Student: The target is an OB-fold nucleic acid binding domain-containing protein from Actinomycetes.

Target sequence: LYVSDHPLFGLEHVLSDKADAGISQLTGGDFGDGAVVTIGGIISGLQRKMTKQGHAWAIATVEDLAGSLECMFFPATYQLVSTQLVEDAVVFVKGRLDKREDVPRLVAMELMIPDLSNAGTNAPVVLTIPATRITPPMVSRLG

Starting minibinder sequence: SAEEMAREIEEAVKDLEPDEAVGFDLSPFLGTGATIDLKFPGRRVVAYQDSPDTIYIMKRKRPPKDSKIRITIDKDGNITIENN

This is the structural model for those sequences.
Amino acid sequence: LYVSDHPLFGLEHVLSDKADAGISQLTGGDFGDGAVVTIGGIISGLQRKMTKQGHAWAIATVEDLAGSLECMFFPATYQLVSTQLVEDAVVFVKGRLDKREDVPRLVAMELMIPDLSNAGTNAPVVLTIPATRITPPMVSRLG
Amino acid sequence: SAEEMAREIEEAVKDLEPDEAVGFDLSPFLGTGATIDLKFPGRRVVAYQDSPDTIYIMKRKRPPKDSKIRITIDKDGNITIENN
């Protein structure tokens, strides 16, 4: 059974399992400069670059449903993950937020490729709202 | 020396274009307690740590300002980067 009118529904569930927050929440006021976070999304753009010394590196744009974030993979990190860093890949990126300019970026530390082989075995999603408040950026507090 | 490294870094950064990066191996200074002070008049640059002994300095697209970067390498080998 295929649900073709919801291509991102299963992806949203997978993303919420490991991502700290949606990209728009990370670029907003909920997370400060230098915070170490994990984001999830699709690589919508990839710029392969060389340093002045000739070492390969990259800037990948990772996009979720609500926003996008440029992720810098400097040479040591890029060397570890370069074969997995391709356009249209669904990824998680762990890195440090850089908000020192007017457009936030992520300094990538790790790349993880989620296992999407179970996309056809969706568990029912039951959304339970606490009596007090929904706090989107504080997923770890739902305990 | 930390002063010689600072001059080498300042010279290597001079000709960066926006979003270009140049890397520096700080392994000779691990465990020394060294401080490396960098000045970049008229340039907006930022330093990032990529690995335990390597930093990258990148020119940013924002309007020019004077940038000062202090790199401290403590006795335990930790690198701390203060971007002004």

All structures and effects on binding here come from a model, and none is measured.

The first trial gives the binder proline in place of Ala21 and aspartate in place of Arg62, both in loops. Ala21 touches target Trp57 and shares a backbone hydrogen bond with target Lys52. Arg62 hydrogen-bonds to the backbone of target Glu101 and touches Asp102. What happens?

Tutor: Predicted affinity rises, and this becomes the current lead. Pro21 keeps alanine's contacts and adds target Phe74, while Asp62 sits near the like charge of target Glu101. Proline's ring seems the likelier help, though this trial cannot separate the changes.

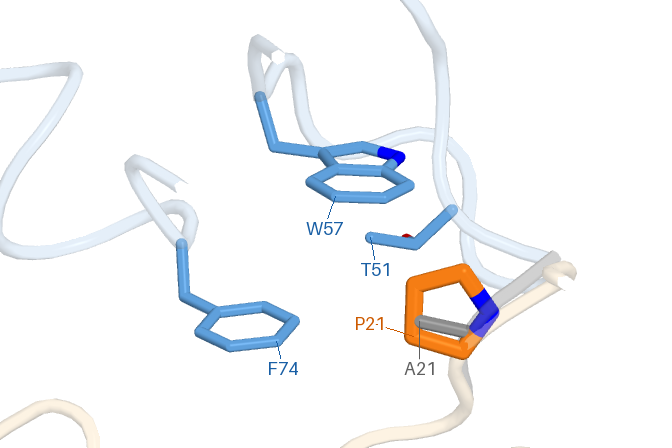
Proline in place of binder Ala21 beside target Thr51, Trp57 and Phe74, with the old side chain gray, the new one orange and target residues blue. The close-ups each come from a single predicted structure, whose polar contacts are dashed; the text follows the consensus of the predictions, so the two can differ.

Student: What about phenylalanine in place of Arg60 and proline in place of Asp62? Both binder loop residues lie by target Glu101, and Arg60 is also near the positive target Arg105.

Tutor: Predicted binding is essentially unchanged, so neither is kept. Phe60 rests against target Glu101, and Pro62 makes no lasting contact. Removing both like-charge pairings brings no net gain, and the contacts do not say why.

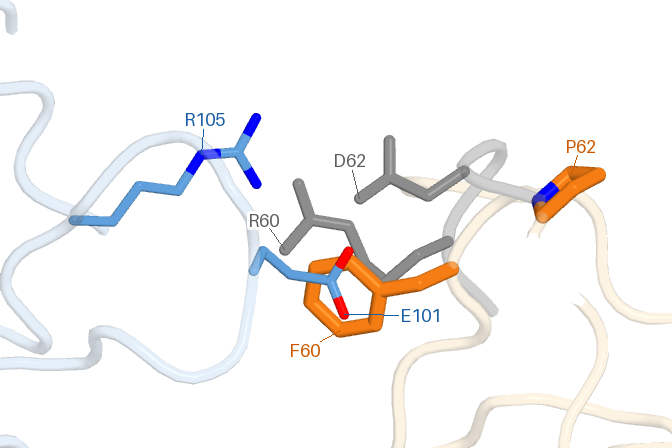
Phenylalanine in place of binder Arg60 and proline in place of Asp62, with target Glu101 and Arg105.

Student: Next the binder gets leucine in place of Arg44 and glutamine in place of Tyr48. Arg44, in a loop, forms a salt bridge with target Glu101. Tyr48, on the third strand, lies against target Met72, Phe74, Asp98 and Val107, and hydrogen-bonds to Asp98.

Tutor: The variant is far less likely to bind, by the model, and is dropped. It cannot be placed reliably on the target. Losing an aromatic ring from a mostly hydrophobic patch is a plausible cause, as is losing the salt bridge.

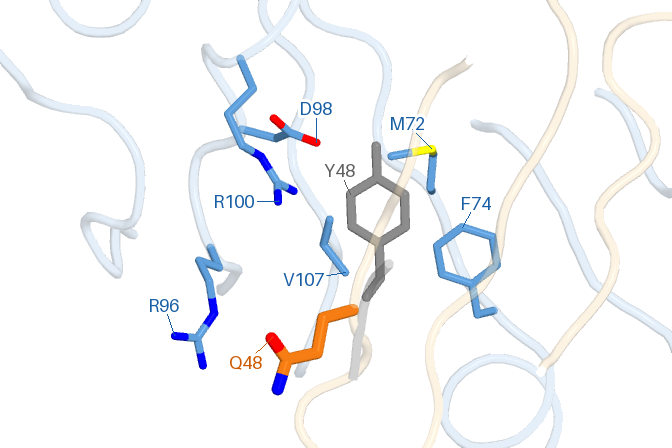
Glutamine in place of binder Tyr48, with target Met72, Phe74, Asp98 and Val107.

Student: How does tyrosine in place of binder Arg60 fare? The arginine still touches target Glu101, close to Arg105.

Tutor: Predicted binding is improved, and Tyr60 joins the current lead. It keeps the contact with target Glu101 without bringing a positive charge near Arg105. Less repulsion may help, but phenylalanine also removes that charge, so either the hydroxyl matters or Pro62 masks a gain in the earlier trial.

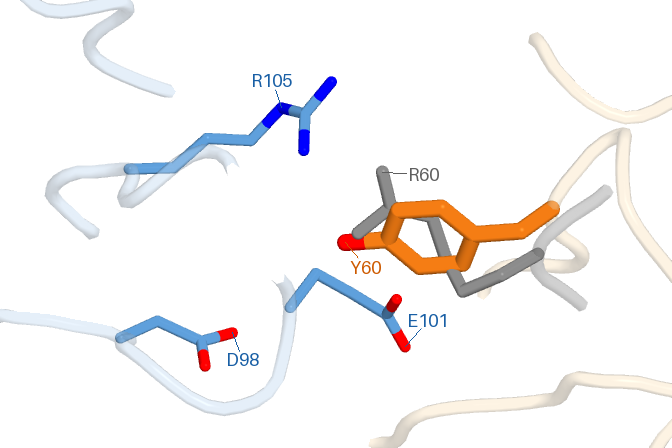
Tyrosine in place of binder Arg60, with target Asp98, Glu101 and Arg105.

Student: Now take isoleucine in place of Val46 and valine in place of Tyr56, on the binder's third and fourth strands. Val46 touches target Arg100, and Tyr56 meets target Thr51, Phe74 and Pro75.

Tutor: Predicted affinity holds about level, and the current lead stays. Ile46 still touches target Arg100, while Val56 reaches only target Phe74. Elsewhere the binder loses contacts with target Lys52, but gains a salt bridge to it and contacts with target Arg100 and Glu101. These may offset the losses.

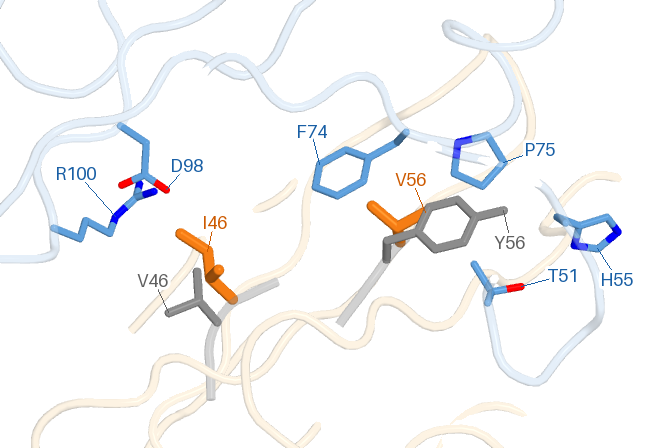
Valine in place of binder Tyr56 and isoleucine in place of Val46, with target Thr51, Phe74, Pro75 and Arg100.

Student: Suppose the binder returns to alanine in place of Pro21. The proline now nestles against target Thr51, Trp57 and Phe74, its backbone bonded to target Lys52.

Tutor: Predicted affinity falls, so proline stays. Ala21 keeps the backbone bond and target Trp57, but loses Thr51 and Phe74. This isolates a benefit of proline, probably from filling the space by the aromatic rings and stiffening the loop.

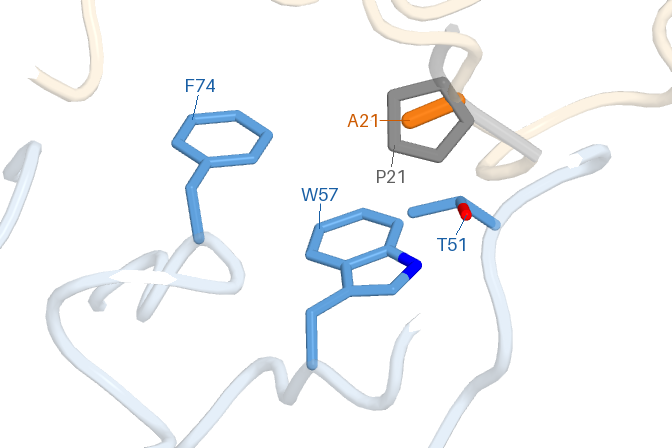
Alanine in place of binder Pro21, with target Thr51, Trp57 and Phe74.

Student: And histidine in place of Pro21, with proline in place of Tyr60? Binder Pro21 has those same contacts, and Tyr60 leans on target Glu101.

Tutor: Predicted binding is sharply reduced, and both are discarded. The model finds no dependable arrangement for the complex. Histidine may be too bulky beside target Trp57, or Pro60 may distort its loop.

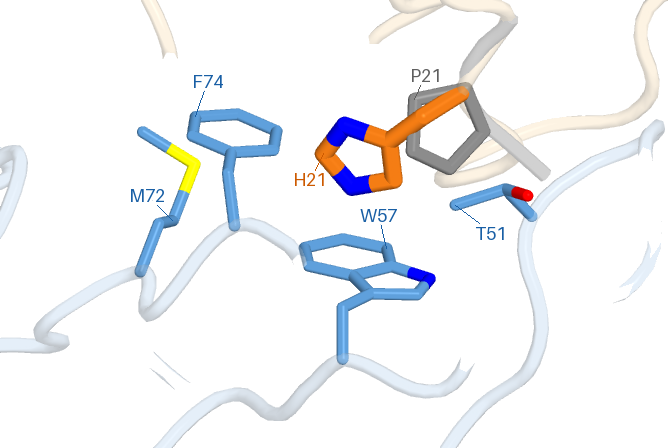
Histidine in place of binder Pro21, with target Thr51, Trp57, Met72 and Phe74.

Student: The binder's third strand gets asparagine in place of Val46 and serine in place of Asp50. Val46 touches target Arg100. Asp50 touches target Phe74 and Ala76, hydrogen-bonding to the Ala76 backbone and to Thr77. What follows?

Tutor: This design is more likely to bind, by the model, and both changes enter the current lead. Asn46 hydrogen-bonds to target Arg100, while Ser50 keeps only target Phe74. The amide may suit arginine better, or serine may be easier to bury than a charged aspartate. Neither change can take the credit alone.

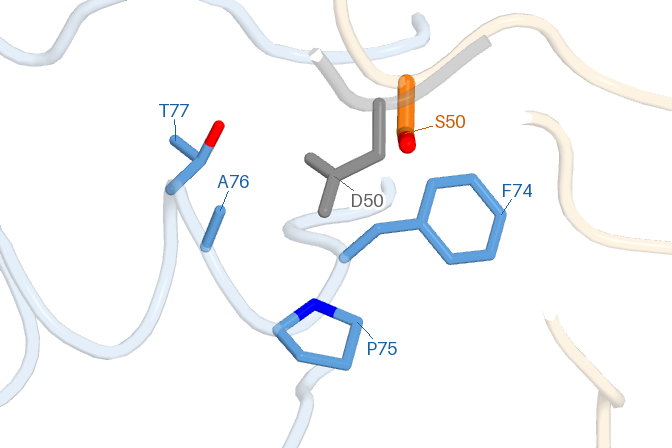
Serine in place of binder Asp50, with target Phe74, Pro75, Ala76 and Thr77.

Student: What of aspartate in place of Tyr60 and valine in place of Ile81? Binder Tyr60 now only grazes target Glu101 and Arg105, and Ile81, on the binder's sixth strand, brushes target Arg100.

Tutor: Predicted affinity falls steeply, so neither is kept. Val81 remains marginal, while Asp60 puts a negative charge by target Glu101. The binder shifts and, despite some new contacts, loses its backbone bond to target Lys52. Repulsion is a reasonable suspect, though it is not isolated.

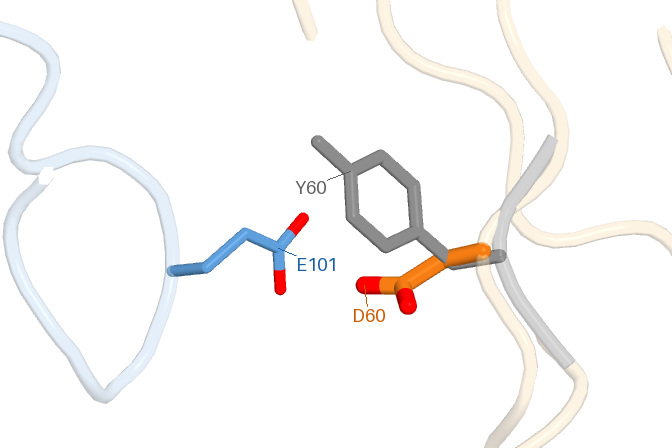
Aspartate in place of binder Tyr60, with target Glu101.

Student: Then comes tryptophan in place of binder Asn46, which hydrogen-bonds to target Arg100.

Tutor: Predicted binding is greatly reduced, and asparagine stays. Trp46 lies against target Arg100 and Glu101 without the hydrogen bond. Since valine and isoleucine also lack that bond and seem tolerated, bulk probably adds to the cost.

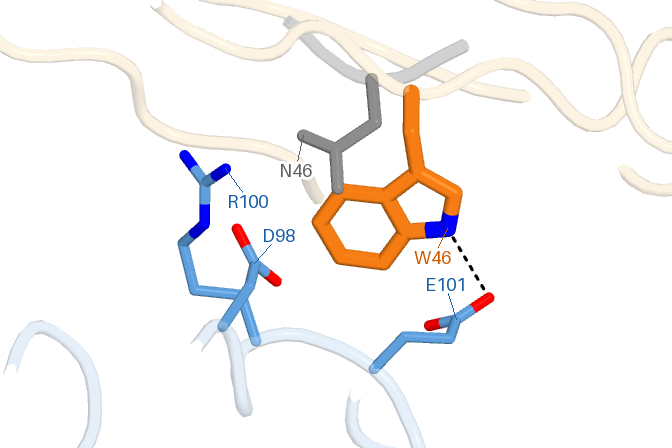
Tryptophan in place of binder Asn46, with target Asp98, Arg100 and Glu101.

Student: How about isoleucine in place of Leu16 and asparagine in place of Ser50? Leu16, in a binder loop, touches target Lys52, and Ser50 touches target Phe74.

Tutor: By the model, that binder is much less likely to bind, and it is set aside. Ile16 hardly reaches target Lys52, while Asn50 keeps target Phe74 and bonds to Thr77. The binder moves, and its Asn46 and Asn83 lose their hydrogen bonds to target Arg100. Either the altered branching at 16 or the larger residue at 50 could be responsible.

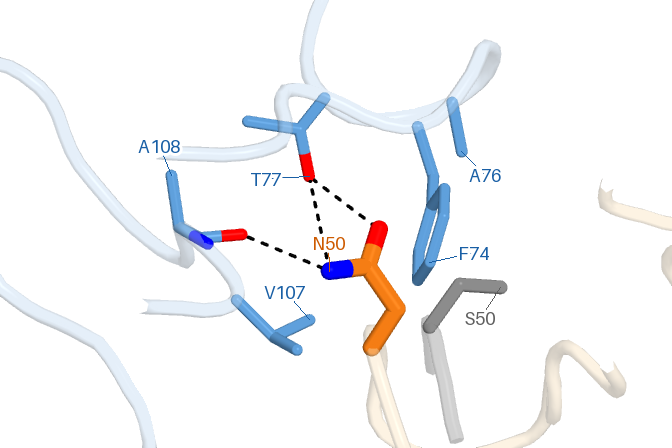
Asparagine in place of binder Ser50, with target Phe74, Ala76 and Thr77.

Student: What does histidine in place of Gly23 do? This glycine, on the binder's first strand, hydrogen-bonds through its backbone to target Gln53.

Tutor: Predicted affinity falls a long way, so glycine is retained. No trustworthy bound structure emerges. There may be too little room for a large side chain where the backbone approaches the target.

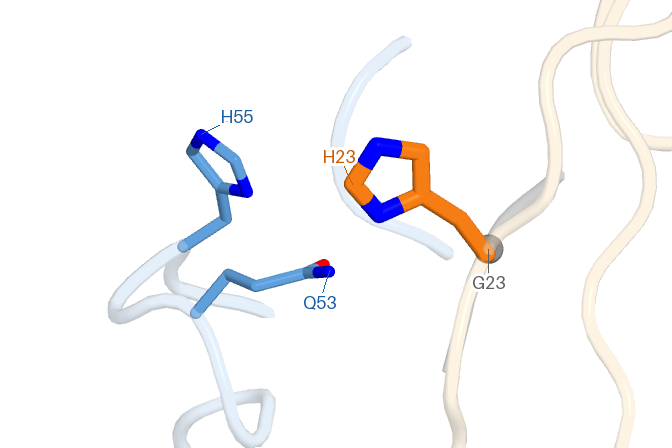
Histidine in place of binder Gly23, with target Gln53 and His55.

Student: Consider phenylalanine in place of binder Tyr56, which rests on target Thr51, Phe74 and Pro75.

Tutor: Predicted binding is about the same, and the current lead keeps tyrosine. Phe56 touches the same residues, suggesting that the hydroxyl adds little here.

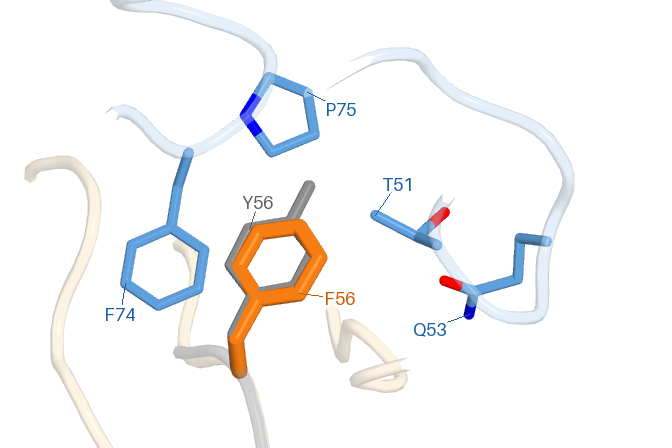
Phenylalanine in place of binder Tyr56, with target Thr51, Phe74 and Pro75.

Student: And phenylalanine in place of binder Tyr48, which sits against target Met72, Phe74, Asp98 and Val107?

Tutor: Here predicted affinity falls sharply, and the change is rejected. Phe48 keeps those neighbours, but binder Asn46 loses its bond to target Arg100, and binder Tyr56 leaves target Thr51. The hydroxyl seems to matter, perhaps through target Asp98. That hydrogen bond appears in earlier designs but not in the current lead, so the explanation is uncertain.

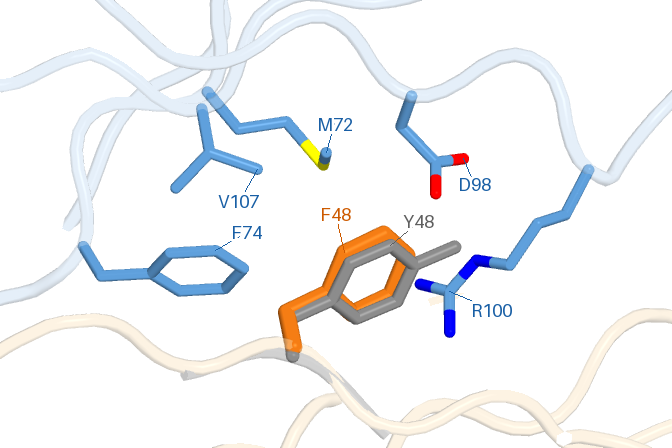
Phenylalanine in place of binder Tyr48, with target Met72, Phe74, Asp98, Arg100 and Val107.

Student: Another trial pairs aspartate in place of Glu20 with methionine in place of Tyr48. Glu20, in a binder loop, lies along target Lys52, and Tyr48 covers the patch just described.

Tutor: The pair leaves the design far less likely to bind, by the model, and is not carried forward. Asp20 touches target Lys52 and bonds to its backbone, while Met48 keeps the hydrophobic neighbours but loses target Asp98. The binder shifts, and its Leu16, Pro21 and Val22 all let go of Lys52. Either change might drive this.

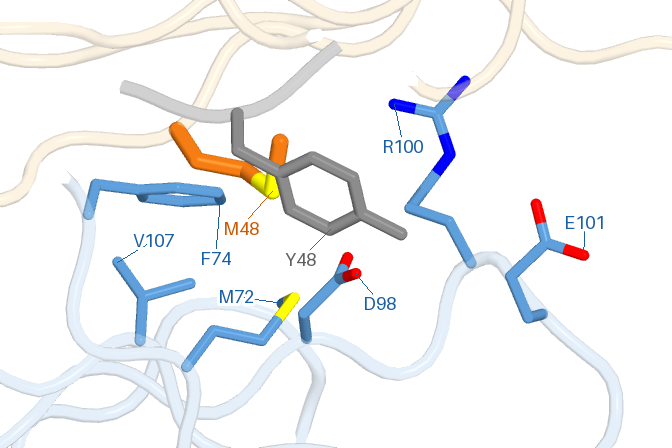
Methionine in place of binder Tyr48, with target Met72, Phe74, Asp98 and Val107.

Student: What about aspartate in place of binder Glu20 alone, at that contact with target Lys52?

Tutor: Predicted binding is again heavily reduced, so glutamate stays. Asp20 touches target Thr51 and Lys52 and bonds to the Lys52 backbone, but the binder shifts and its Leu16, Pro21 and Val22 lose the same contacts. The shorter side chain may win its bond by pulling the loop out of position. Because this change does so much harm alone, methionine's share in the previous trial remains unknown.

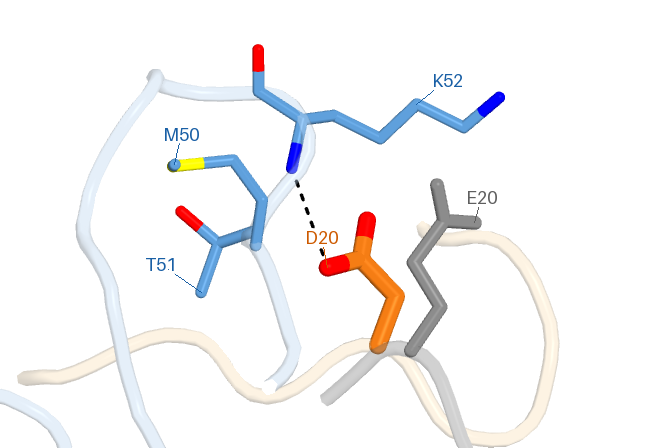
Aspartate in place of binder Glu20, with target Met50, Thr51 and Lys52.

Student: How does asparagine in place of binder Pro21 compare? Proline contacts target Thr51, Trp57 and Phe74, plus the Lys52 backbone.

Tutor: There is a large fall in predicted affinity, and proline remains. The model cannot settle on how this variant docks. A polar amide probably suits the aromatic surface poorly, and it also lacks proline's restraint on the loop.

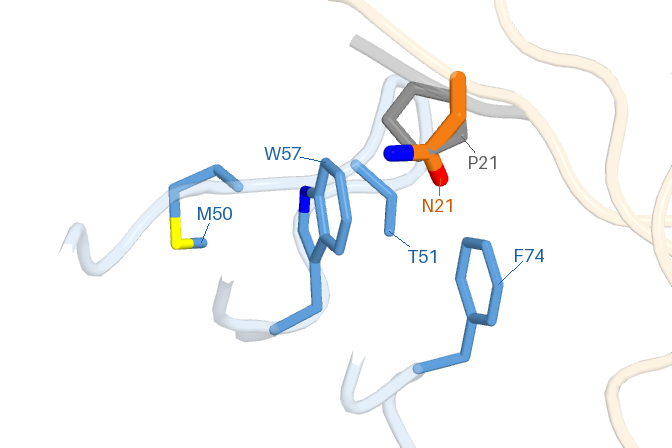
Asparagine in place of binder Pro21, with target Thr51, Trp57 and Phe74.

Student: And proline in place of Asp19, with lysine in place of Arg44? These binder loop residues form salt bridges with target Lys49 and Glu101, respectively.

Tutor: Predicted binding is strongly reduced, and the current lead stands. With no reliable complex to inspect, the cause is open. Proline removes a charge and constrains the backbone, while lysine keeps its charge but may not match arginine's reach.

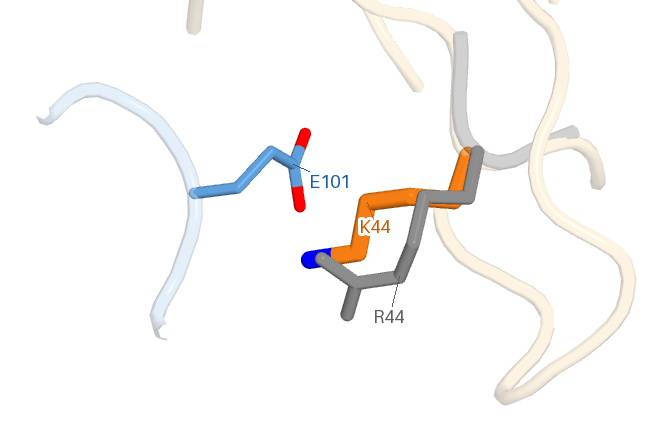
Lysine in place of binder Arg44, with target Glu101.

Student: Which design comes out best overall?

Tutor: The current lead, carrying Pro21, Asn46, Ser50, Tyr60 and Asp62. By the model, it is far more likely to bind than the starting design, and its interface is predicted with confidence.

Its sequence is: SAEEMAREIEEAVKDLEPDEPVGFDLSPFLGTGATIDLKFPGRRVNAYQSSPDTIYIMKYKDPPKDSKIRITIDKDGNITIENN

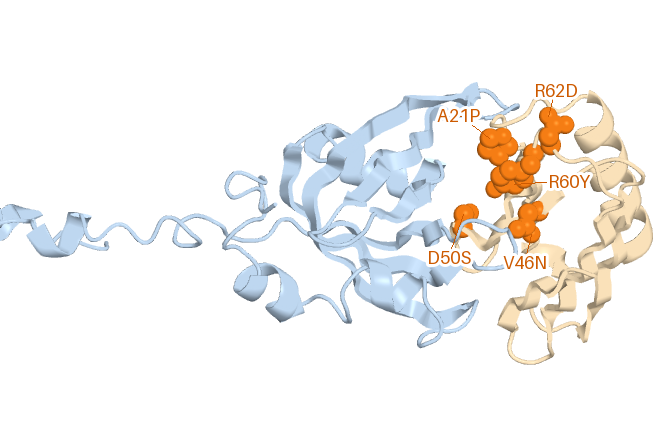
The whole final complex, with the target pale blue, the binder pale orange and side chains that differ from the start as orange spheres.

Student: So what does this target want from a binder?

Tutor: The predictions favor a loop and adjoining strand fitted around target Lys52, using binder Leu16, Glu20, Val22 and the backbone of Pro21. Proline is the best residue tried at 21, where it meets target Thr51, Trp57 and Phe74, and glycine suits the close approach of position 23 to target Gln53.

They also favor covering the target's hydrophobic surface. Binder position 48 calls for tyrosine, hydroxyl included, against target Met72, Phe74, Asp98 and Val107. Binder Met58 lies on target Trp57 and Phe74, though no trial varies it. Position 56 is more forgiving, accepting phenylalanine and, alongside another change, valine.

Around these, the favored design has polar partners: binder Asp19 for target Lys49, Arg44 for target Glu101, and Asn46 and Asn83 for target Arg100. It also has a small serine at 50 and an uncharged tyrosine at 60.

The predictions argue against bulky residues at binder positions 23 and 46, alanine or asparagine at 21, shortening Glu20 and removing the Tyr48 hydroxyl. Less certainly, they disfavor a negative charge at 60. Several poor variants gain a hydrogen bond while the binder shifts, so a new contact is best judged by whether those with target Lys52 and Arg100 survive it.